# Substitutions in an antibody Fv against propanediol dehydratase reactivation protein

The target was propanediol dehydratase reactivation protein from Enterobacteriaceae.

Target sequence: MESNHNLPAIVITTLGCHISEWQHVLLGIEEEGIPWVVQEQEAGEVIYQAWLAASRSPLLVGIACDREKLIVHYKNLPHQRRFLR

Starting Fv, with heavy (H:) and light (L:) chains each numbered sequentially: VH: DVQLQESGPSLVKPSQTLSLTCSVTGDSVASDGWSWIRKFPGNRLEYMGYVIFYDETKYNPSLKSRISITRDTSKNQYYLDLNSVTTEDTATYYCANFAFEYWGQGTLVTVSA VL: DIVLTQSPATLSVTPGNSVSLSCRASQSVYKNLHWYQQKSHESPRLLIKFASTLESGIPSRFSGSGSGTDFTLSINSVETEDFGMYFCQQVNSFPWTFGGGTKLEIK

Predicted complex (target, then binder):
């Protein structure tokens, strides 16, 4: 991916987990045709990282997840949706 | 331009509650998360805690029984209350946003009999 | 709590020379580390986020490197406005914690 700045994309930060562990939650985003980019990290605090992911997204929507939680942050509202295992 | 400014008393007596205000201009308090940080004599910094939307907070465990962070979106302000202070709470207190991009100029609070 | 140890405590340098400041963490913080400058009577100023990303508006003579437990802030060709305190901060595990600081002063 040469330039993510030119594409309207949701930024997803994974924190010590694989994105497939949350596939059921993410299926709705795929059905809407909204692209995403995944940034893998080994660790981090999930609420803080969701905030930062939204700031890096041209759409101002960011997602962060670890093995227990997935957080969707909508920066321009603002609002969060939180999913637990 | 986002600007933050601390206000409140510069002198507080032991056992009282330290109450500070952070006034935010250039952005809405509702649109970000907000932190309190303090710097002790000798240049030691301590992260105290934050408040984010829906008034959710998280506090440094070292302070959790004494600290309260609140916000008032209609006044575009957020607040620190620190109960039962001692001379060890003498410090310069800073407000900052959640990503630490914007800081207030700091206010020195002295706790003294 | 994760302890961050900064060294040296004080660093004396002639303007024009380059310096490196160290921050070591008691356990891995991966790349979840920020660097700040604080001059006398001023608030902290974010310089470097996530170990190596330069904050907008910060001169390019500042750079950061490292991951895990060992981090470096480098200042290429120190200028007189660079003198002051420098702090590292970890944002990997709550509570966030800061290092004890390095004072950069004129030689």

All structures and binding outcomes described here were computed predictions, not measurements.

## H:Y54F

H:Tyr54, in CDR-H2, lay against the target's His79 and hydrogen-bonded to it. Carrying H:Y54F, the binder was predicted to bind far worse than the parent sequence, here the starting design. The variant could not be placed reliably on the target. Only a hydroxyl had been removed, but without a trustworthy structure, the failure could not be pinned on that hydrogen bond.

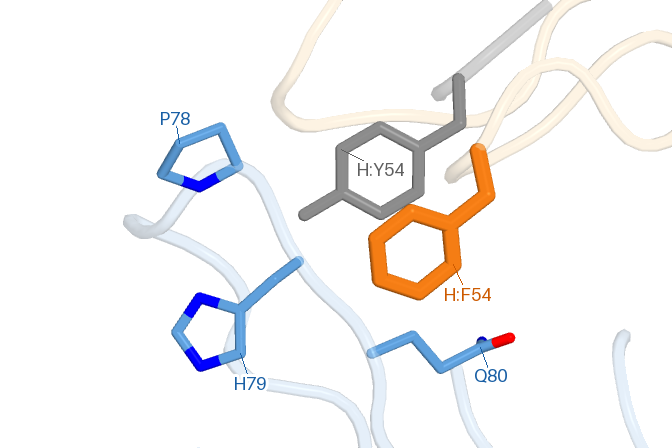
H:Y54F beside target Pro78, His79 and Gln80, with the old side chain gray, the new one orange and target residues blue. Here and below, any dashes link polar atoms that lie close in one sampled model; the discussion ignores those that don't recur across predictions.

## L:F50M

L:Phe50, in CDR-L2, rested on the target's helical residues Tyr48 and Leu52. The L:F50M variant was a stronger predicted binder than the parent sequence and replaced it. Methionine kept Leu52 but let go of Tyr48, while H:Phe53 gained contact with target Leu77. A flexible hydrophobic chain may have let the Fv settle against the helix more comfortably than a rigid ring did.

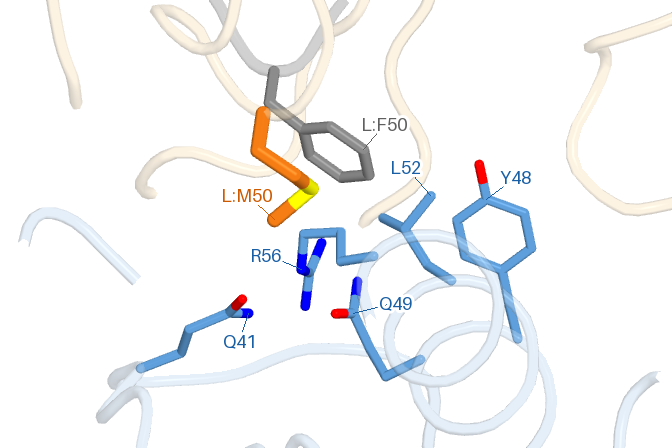
L:F50M with target Tyr48, Gln49, Leu52 and Arg56.

## H:A30G and H:G33Y

In CDR-H1, H:Ala30 grazed target Leu77 and Pro78, and H:Gly33 grazed Trp51. With H:A30G and H:G33Y, the modelled association was weaker than in the parent sequence. H:Gly30 still brushed Pro78, and H:Tyr33 reached Trp51 and hydrogen-bonded to His73 and Gln80. However, H:Ile52 and H:Phe53 both lost Trp51, so the tyrosine may have displaced useful packing, although its effect was not separated from that of H:A30G.

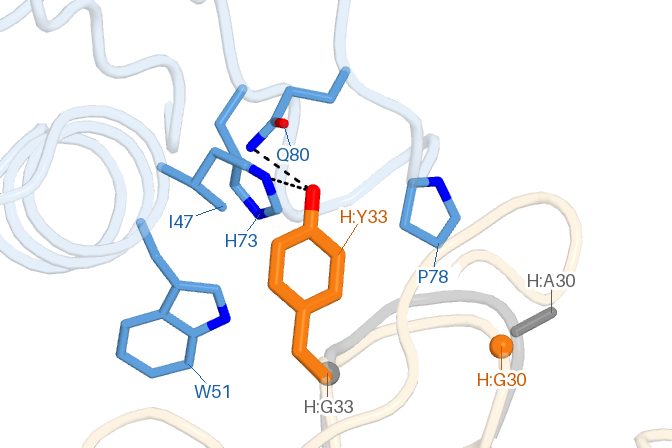
H:G33Y and H:A30G with target Trp51, His73, Pro78 and Gln80.

## H:D32T and L:Y30M

H:Asp32 hydrogen-bonded to target Trp51, and L:Tyr30, in CDR-L1, covered the loop residues Glu42 and Ala43. With H:D32T and L:Y30M, recognition of the target was expected to deteriorate sharply relative to the parent sequence. No dependable binding arrangement emerged. The branched threonine or the loss of the flat aromatic ring could have been responsible.

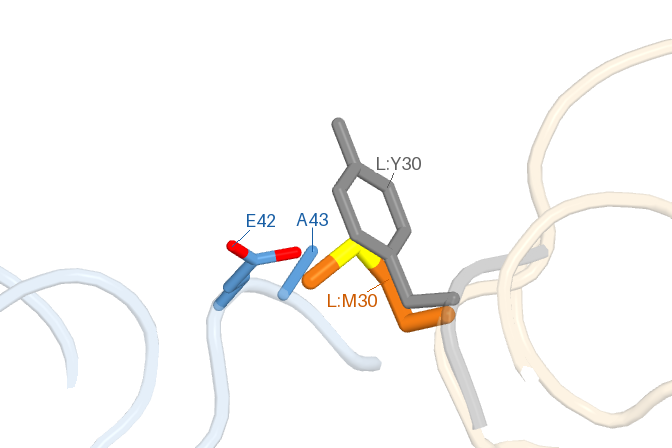
L:Y30M, laid onto the parent's pose, beside target Glu42 and Ala43.

## H:F98W and H:E101S

In CDR-H3, H:Phe98 sat against target Ile47, Tyr48 and Trp51, while H:Glu101 formed a hydrogen bond with Ser55 and a salt bridge with Lys75. Together, H:F98W and H:E101S greatly reduced predicted affinity compared with the parent sequence. Tryptophan kept the same partners, but serine made no lasting contact, and H:Ile52 came off Trp51. Losing the charge pair was a plausible cost, though the larger ring may also have disturbed its neighbors.

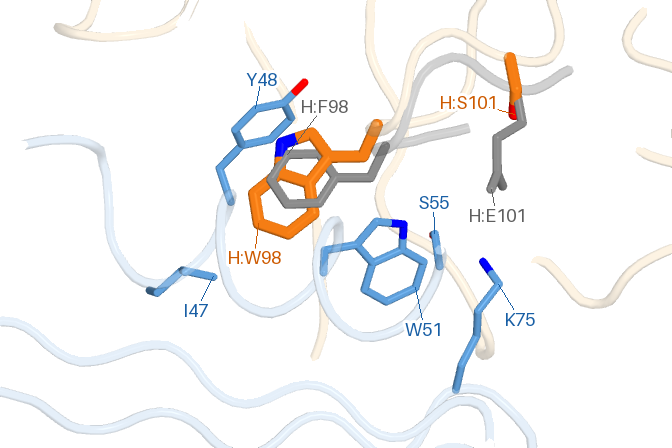
H:F98W and H:E101S with target Ile47, Tyr48, Trp51, Ser55 and Lys75.

## H:F53W and L:M50R

H:Phe53 nestled among target Trp51, His73 and the loop from Leu77 to Gln80, and L:Met50 touched Leu52. H:F53W with L:M50R was predicted to leave the binder far less able to bind than the parent sequence. The complex was too uncertain to interpret. Tryptophan may have overfilled its site, or arginine may have suited neither Leu52 nor the nearby positive charge of target Arg56.

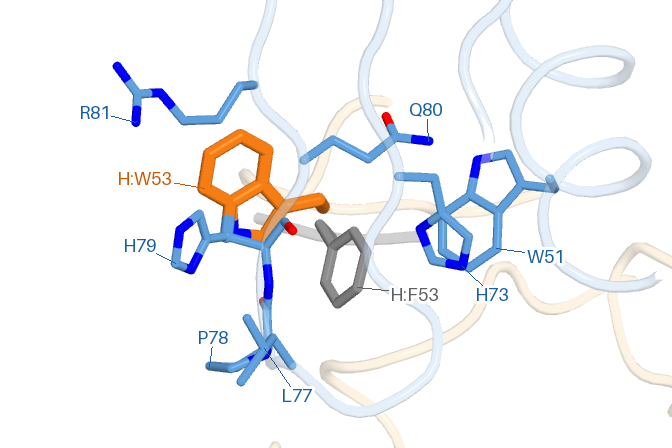
H:F53W with target Trp51, His73 and the Leu77 to Arg81 stretch.

## H:Y54Q and H:F98I

In the current parent, H:Tyr54 only skimmed target His79, whereas H:Phe98 spanned Ile47, Tyr48 and Trp51. Carrying H:Y54Q and H:F98I, the binder was computed to bind far worse than the parent sequence. Glutamine found no stable partner, isoleucine retained only Trp51, and H:Phe53 lost Trp51, His73 and Leu77. Isoleucine was probably too short to cover the helix as the ring had, though H:Y54Q may have contributed.

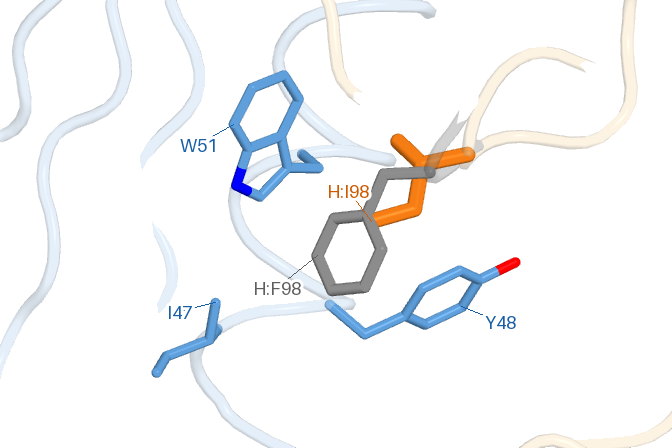
H:F98I with target Ile47, Tyr48 and Trp51.

## H:Y54P

H:Y54P replaced the same tyrosine, with its glancing contact to target His79. This variant was about equal to the parent sequence in predicted binding, and the parent was retained. Proline did not engage the target, and H:Phe53 again lost Trp51, His73 and Leu77. Tyrosine thus appeared dispensable in this background, which pointed toward H:F98I in the previous variant. The contacts did not explain why proline was tolerated when phenylalanine, in the starting design, was not.

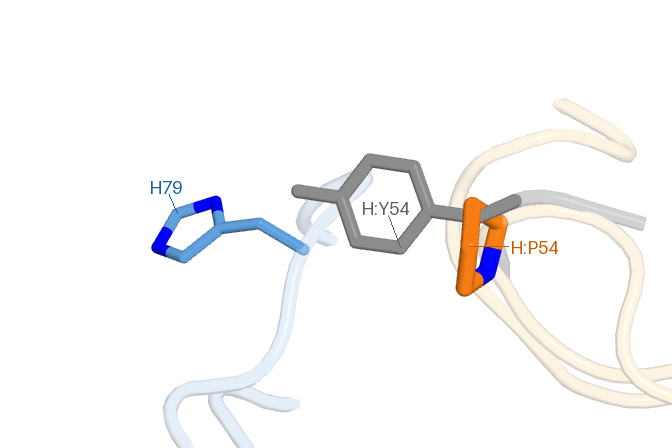
H:Y54P beside target His79.

## H:G33S and H:I52N

H:Gly33 lay at the edge of target Trp51, and H:Ile52 leaned directly on it. With H:G33S and H:I52N, the predicted interaction was much weaker than in the parent sequence. Serine touched Trp51, but asparagine left it and merely brushed Arg82, and H:Asp32 lost its hydrogen bond to Trp51. A small polar side chain was probably a poor replacement for isoleucine against the indole, though either substitution could have mattered.

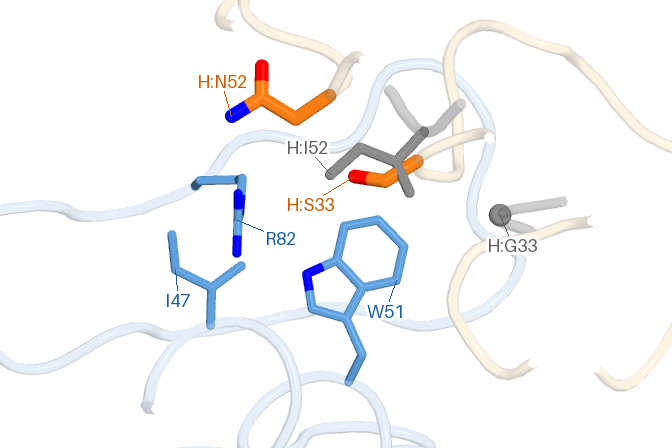
H:I52N and H:G33S with target Ile47, Trp51 and Arg82.

## H:F53M and H:K58R

H:Phe53 contacted target Trp51, His73 and Leu77 through Gln80, while H:Lys58 had no consistent partner. With H:F53M and H:K58R, recognition was expected to improve over the parent sequence, and both were carried forward. Methionine kept Trp51, Pro78, His79 and Gln80. Arginine formed a salt bridge with target Glu45, which also gained a hydrogen bond from the L:Phe94 backbone. Arginine's reach plausibly secured this acidic loop, but neither substitution was tested alone.

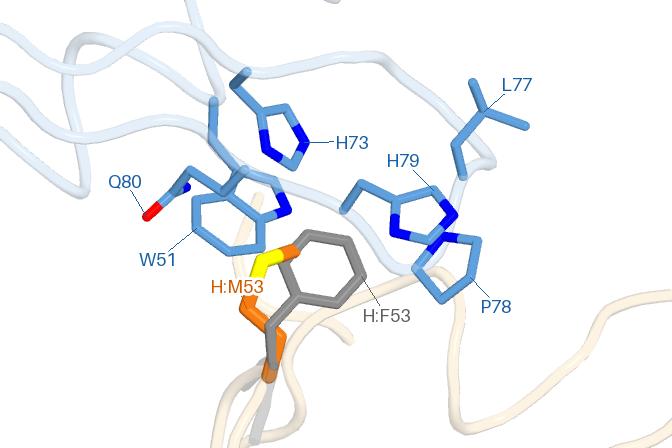
H:F53M with target Trp51, His73 and the Leu77 to Gln80 loop.

## H:G33I and L:T53E

H:Gly33 still only grazed target Trp51, and L:Thr53, in CDR-L2, made no regular contact. The H:G33I and L:T53E pair lowered predicted affinity far below that of the parent sequence. Isoleucine met Trp51 and glutamate paired with target Arg56, yet H:Ile52 lost Trp51 and H:Ser31 lost its hold on Asn76. As with tyrosine at H:33, added bulk seemed to compete with existing packing, though the glutamate's share remained unknown.

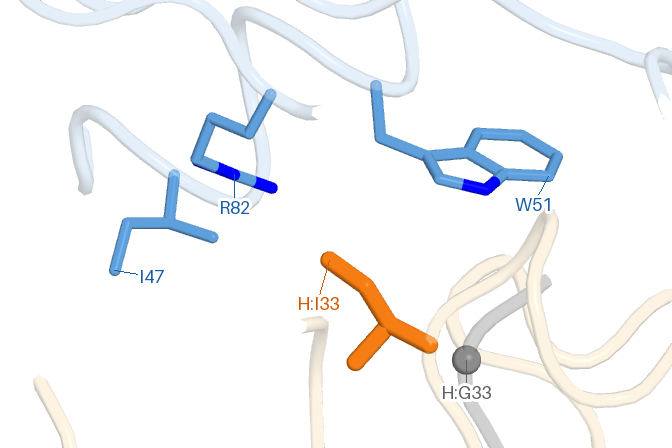
H:G33I with target Ile47, Trp51 and Arg82.

## L:K49R

The framework residue L:Lys49 had no persistent contact with the target. L:K49R was predicted to leave the binder less able to bind than the parent sequence. Arginine reached target Leu52 and Arg56, bringing like charges together, and H:Ser31 lost Asn76 and Leu77. Repulsion probably shifted the Fv, at a cost that a new hydrogen bond from H:Tyr54 to His79 did not offset.

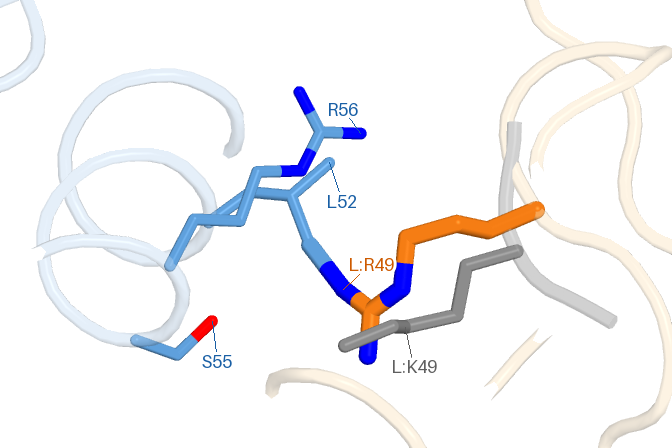
L:K49R with target Leu52, Ser55 and Arg56.

## H:I52W and L:S52R

H:Ile52 rested against target Trp51, while L:Ser52 did not engage the target. Carrying H:I52W and L:S52R, the binder was modelled as binding far worse than the parent sequence. Tryptophan contacted Ile47 and Trp51 and hydrogen-bonded to Gln80, and arginine found no partner. H:Ser31 again came away from Asn76 and Leu77. The large ring may have wedged the heavy chain out of position, although the added charge could not be excluded.

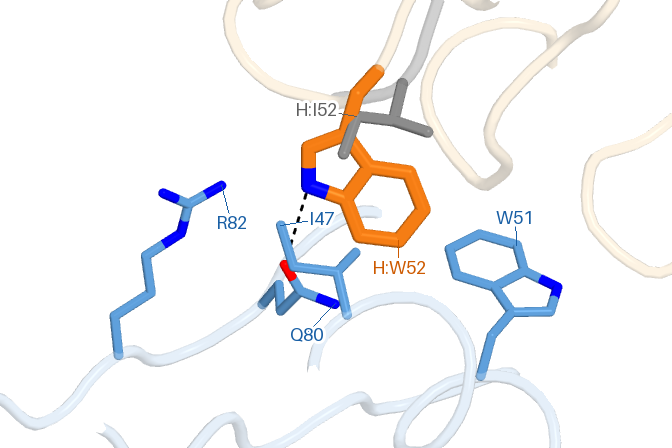
H:I52W with target Ile47, Trp51, Gln80 and Arg82.

## H:D32N and H:A99I

H:Asp32 hydrogen-bonded to target Trp51, and H:Ala99, in CDR-H3, only just reached Tyr48 and Leu52. The variant with H:D32N and H:A99I was a stronger predicted binder than the parent sequence and became the new parent. Asparagine gave up the hydrogen bond, whereas isoleucine fitted against Tyr48, Trp51 and Leu52. Filling this hydrophobic gap was the likelier source of the gain, though removing the aspartate's charge may also have helped.

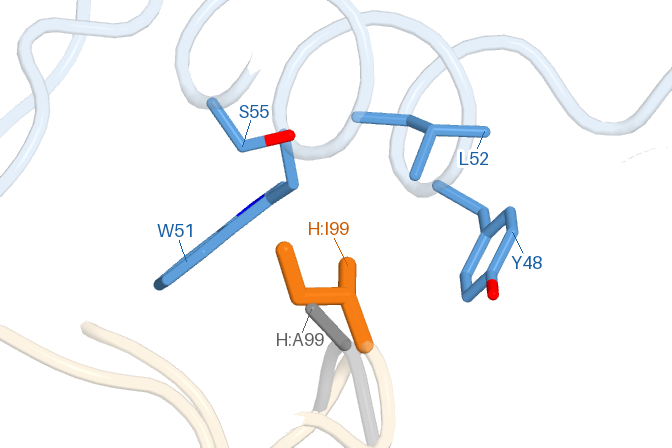
H:A99I with target Tyr48, Trp51, Leu52 and Ser55.

## H:F98M and L:M50D

H:Phe98 covered target Ile47, Tyr48 and Trp51, and L:Met50 lay against Leu52. With H:F98M and L:M50D, the computed association was weaker than in the parent sequence. H:Met98 held only Trp51, as isoleucine had. Aspartate traded Leu52 for a salt bridge with Arg56, and H:Ser31 lost Asn76 and Leu77. Both substitutions gave up hydrophobic contact with the helix, for which the new charge pair apparently could not compensate.

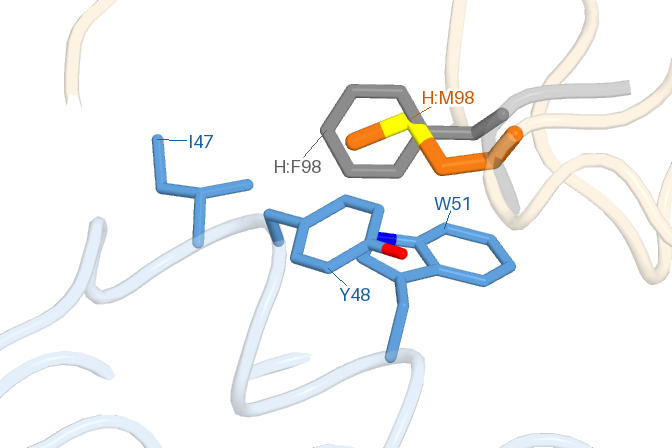
H:F98M with target Ile47, Tyr48 and Trp51.

## H:N32E and H:E56D

H:Asn32 lightly touched target Trp51, and H:Glu56, in CDR-H2, formed a salt bridge with Arg82. With H:N32E and H:E56D, recognition was expected to deteriorate relative to the parent sequence. H:Glu32 lay against Trp51 and H:Asp56 kept the bridge, but H:Ser31 lost its hydrogen bond to the Asn76 backbone. A charge beside the indole, or a shorter link to Arg82, may have strained the fit.

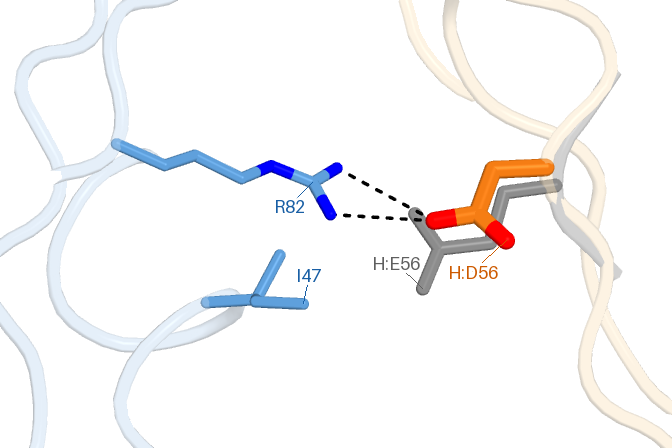
H:E56D with target Ile47 and Arg82.

## L:S93R

L:Ser93, in CDR-L3, made only marginal contact with target Glu45. L:S93R was essentially neutral for predicted affinity, and the parent sequence was kept. Arginine remained at the fringe of Glu45 without forming a salt bridge. An opposite charge nearby apparently offered little without the geometry to pair.

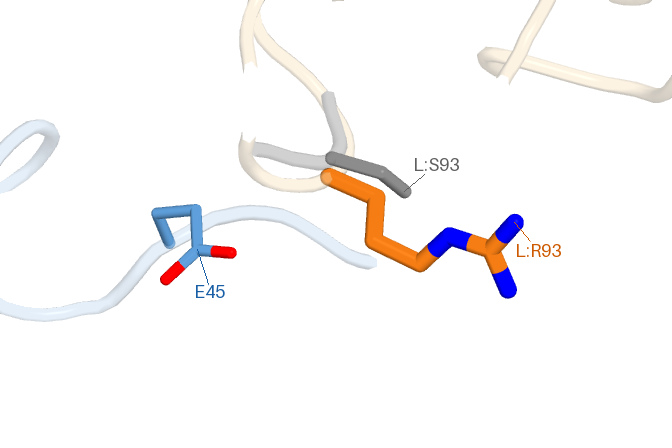
L:S93R beside target Glu45.

## The final design

The best design carried L:F50M, H:F53M, H:K58R, H:D32N and H:A99I. It was predicted to bind far better than the starting Fv, with a confidently modelled interface.

Final sequences: VH: DVQLQESGPSLVKPSQTLSLTCSVTGDSVASNGWSWIRKFPGNRLEYMGYVIMYDETRYNPSLKSRISITRDTSKNQYYLDLNSVTTEDTATYYCANFIFEYWGQGTLVTVSA VL: DIVLTQSPATLSVTPGNSVSLSCRASQSVYKNLHWYQQKSHESPRLLIKMASTLESGIPSRFSGSGSGTDFTLSINSVETEDFGMYFCQQVNSFPWTFGGGTKLEIK

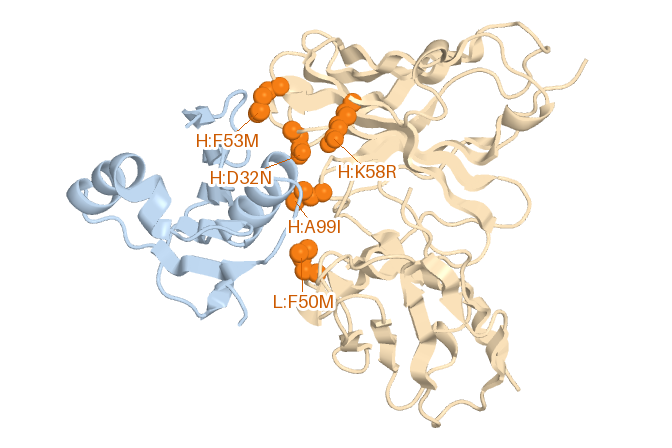
The final complex, with the target pale blue, the binder pale orange and side chains that differ from the start as orange spheres.

## What the predictions favored

The interface centered on the target's helical face of Ile47, Tyr48, Trp51 and Leu52. The predictions favored closely fitted hydrophobic side chains there: phenylalanine at H:98, isoleucine at H:52 and H:99, and methionine at L:50 and H:53, the last also reaching the Pro78 to Gln80 loop. H:Phe100, L:Val91 and L:Trp96 surrounded Tyr48, and L:His34 hydrogen-bonded to it.

Around this core, the favored design paired H:Arg58 with target Glu45, H:Glu56 with Arg82 and H:Glu101 with Lys75. L:Tyr30 and L:Asn32 held the loop around Ala43. The small, polar H:Ser31 hydrogen-bonded to the Asn76 backbone, a contact lost in several weaker variants.

The predictions argued against arginine near target Arg56, any side chain at H:33, tryptophan at H:52, H:53 or H:98, and aliphatic replacements for H:Phe98. Most of that evidence came from paired substitutions, so individual blame remained uncertain. Phenylalanine at H:54 fared badly on its own in the starting design. Above all, new contacts did not improve predicted binding when they cost the packing of H:Ile52 against Trp51 or the hold on the Asn76 loop.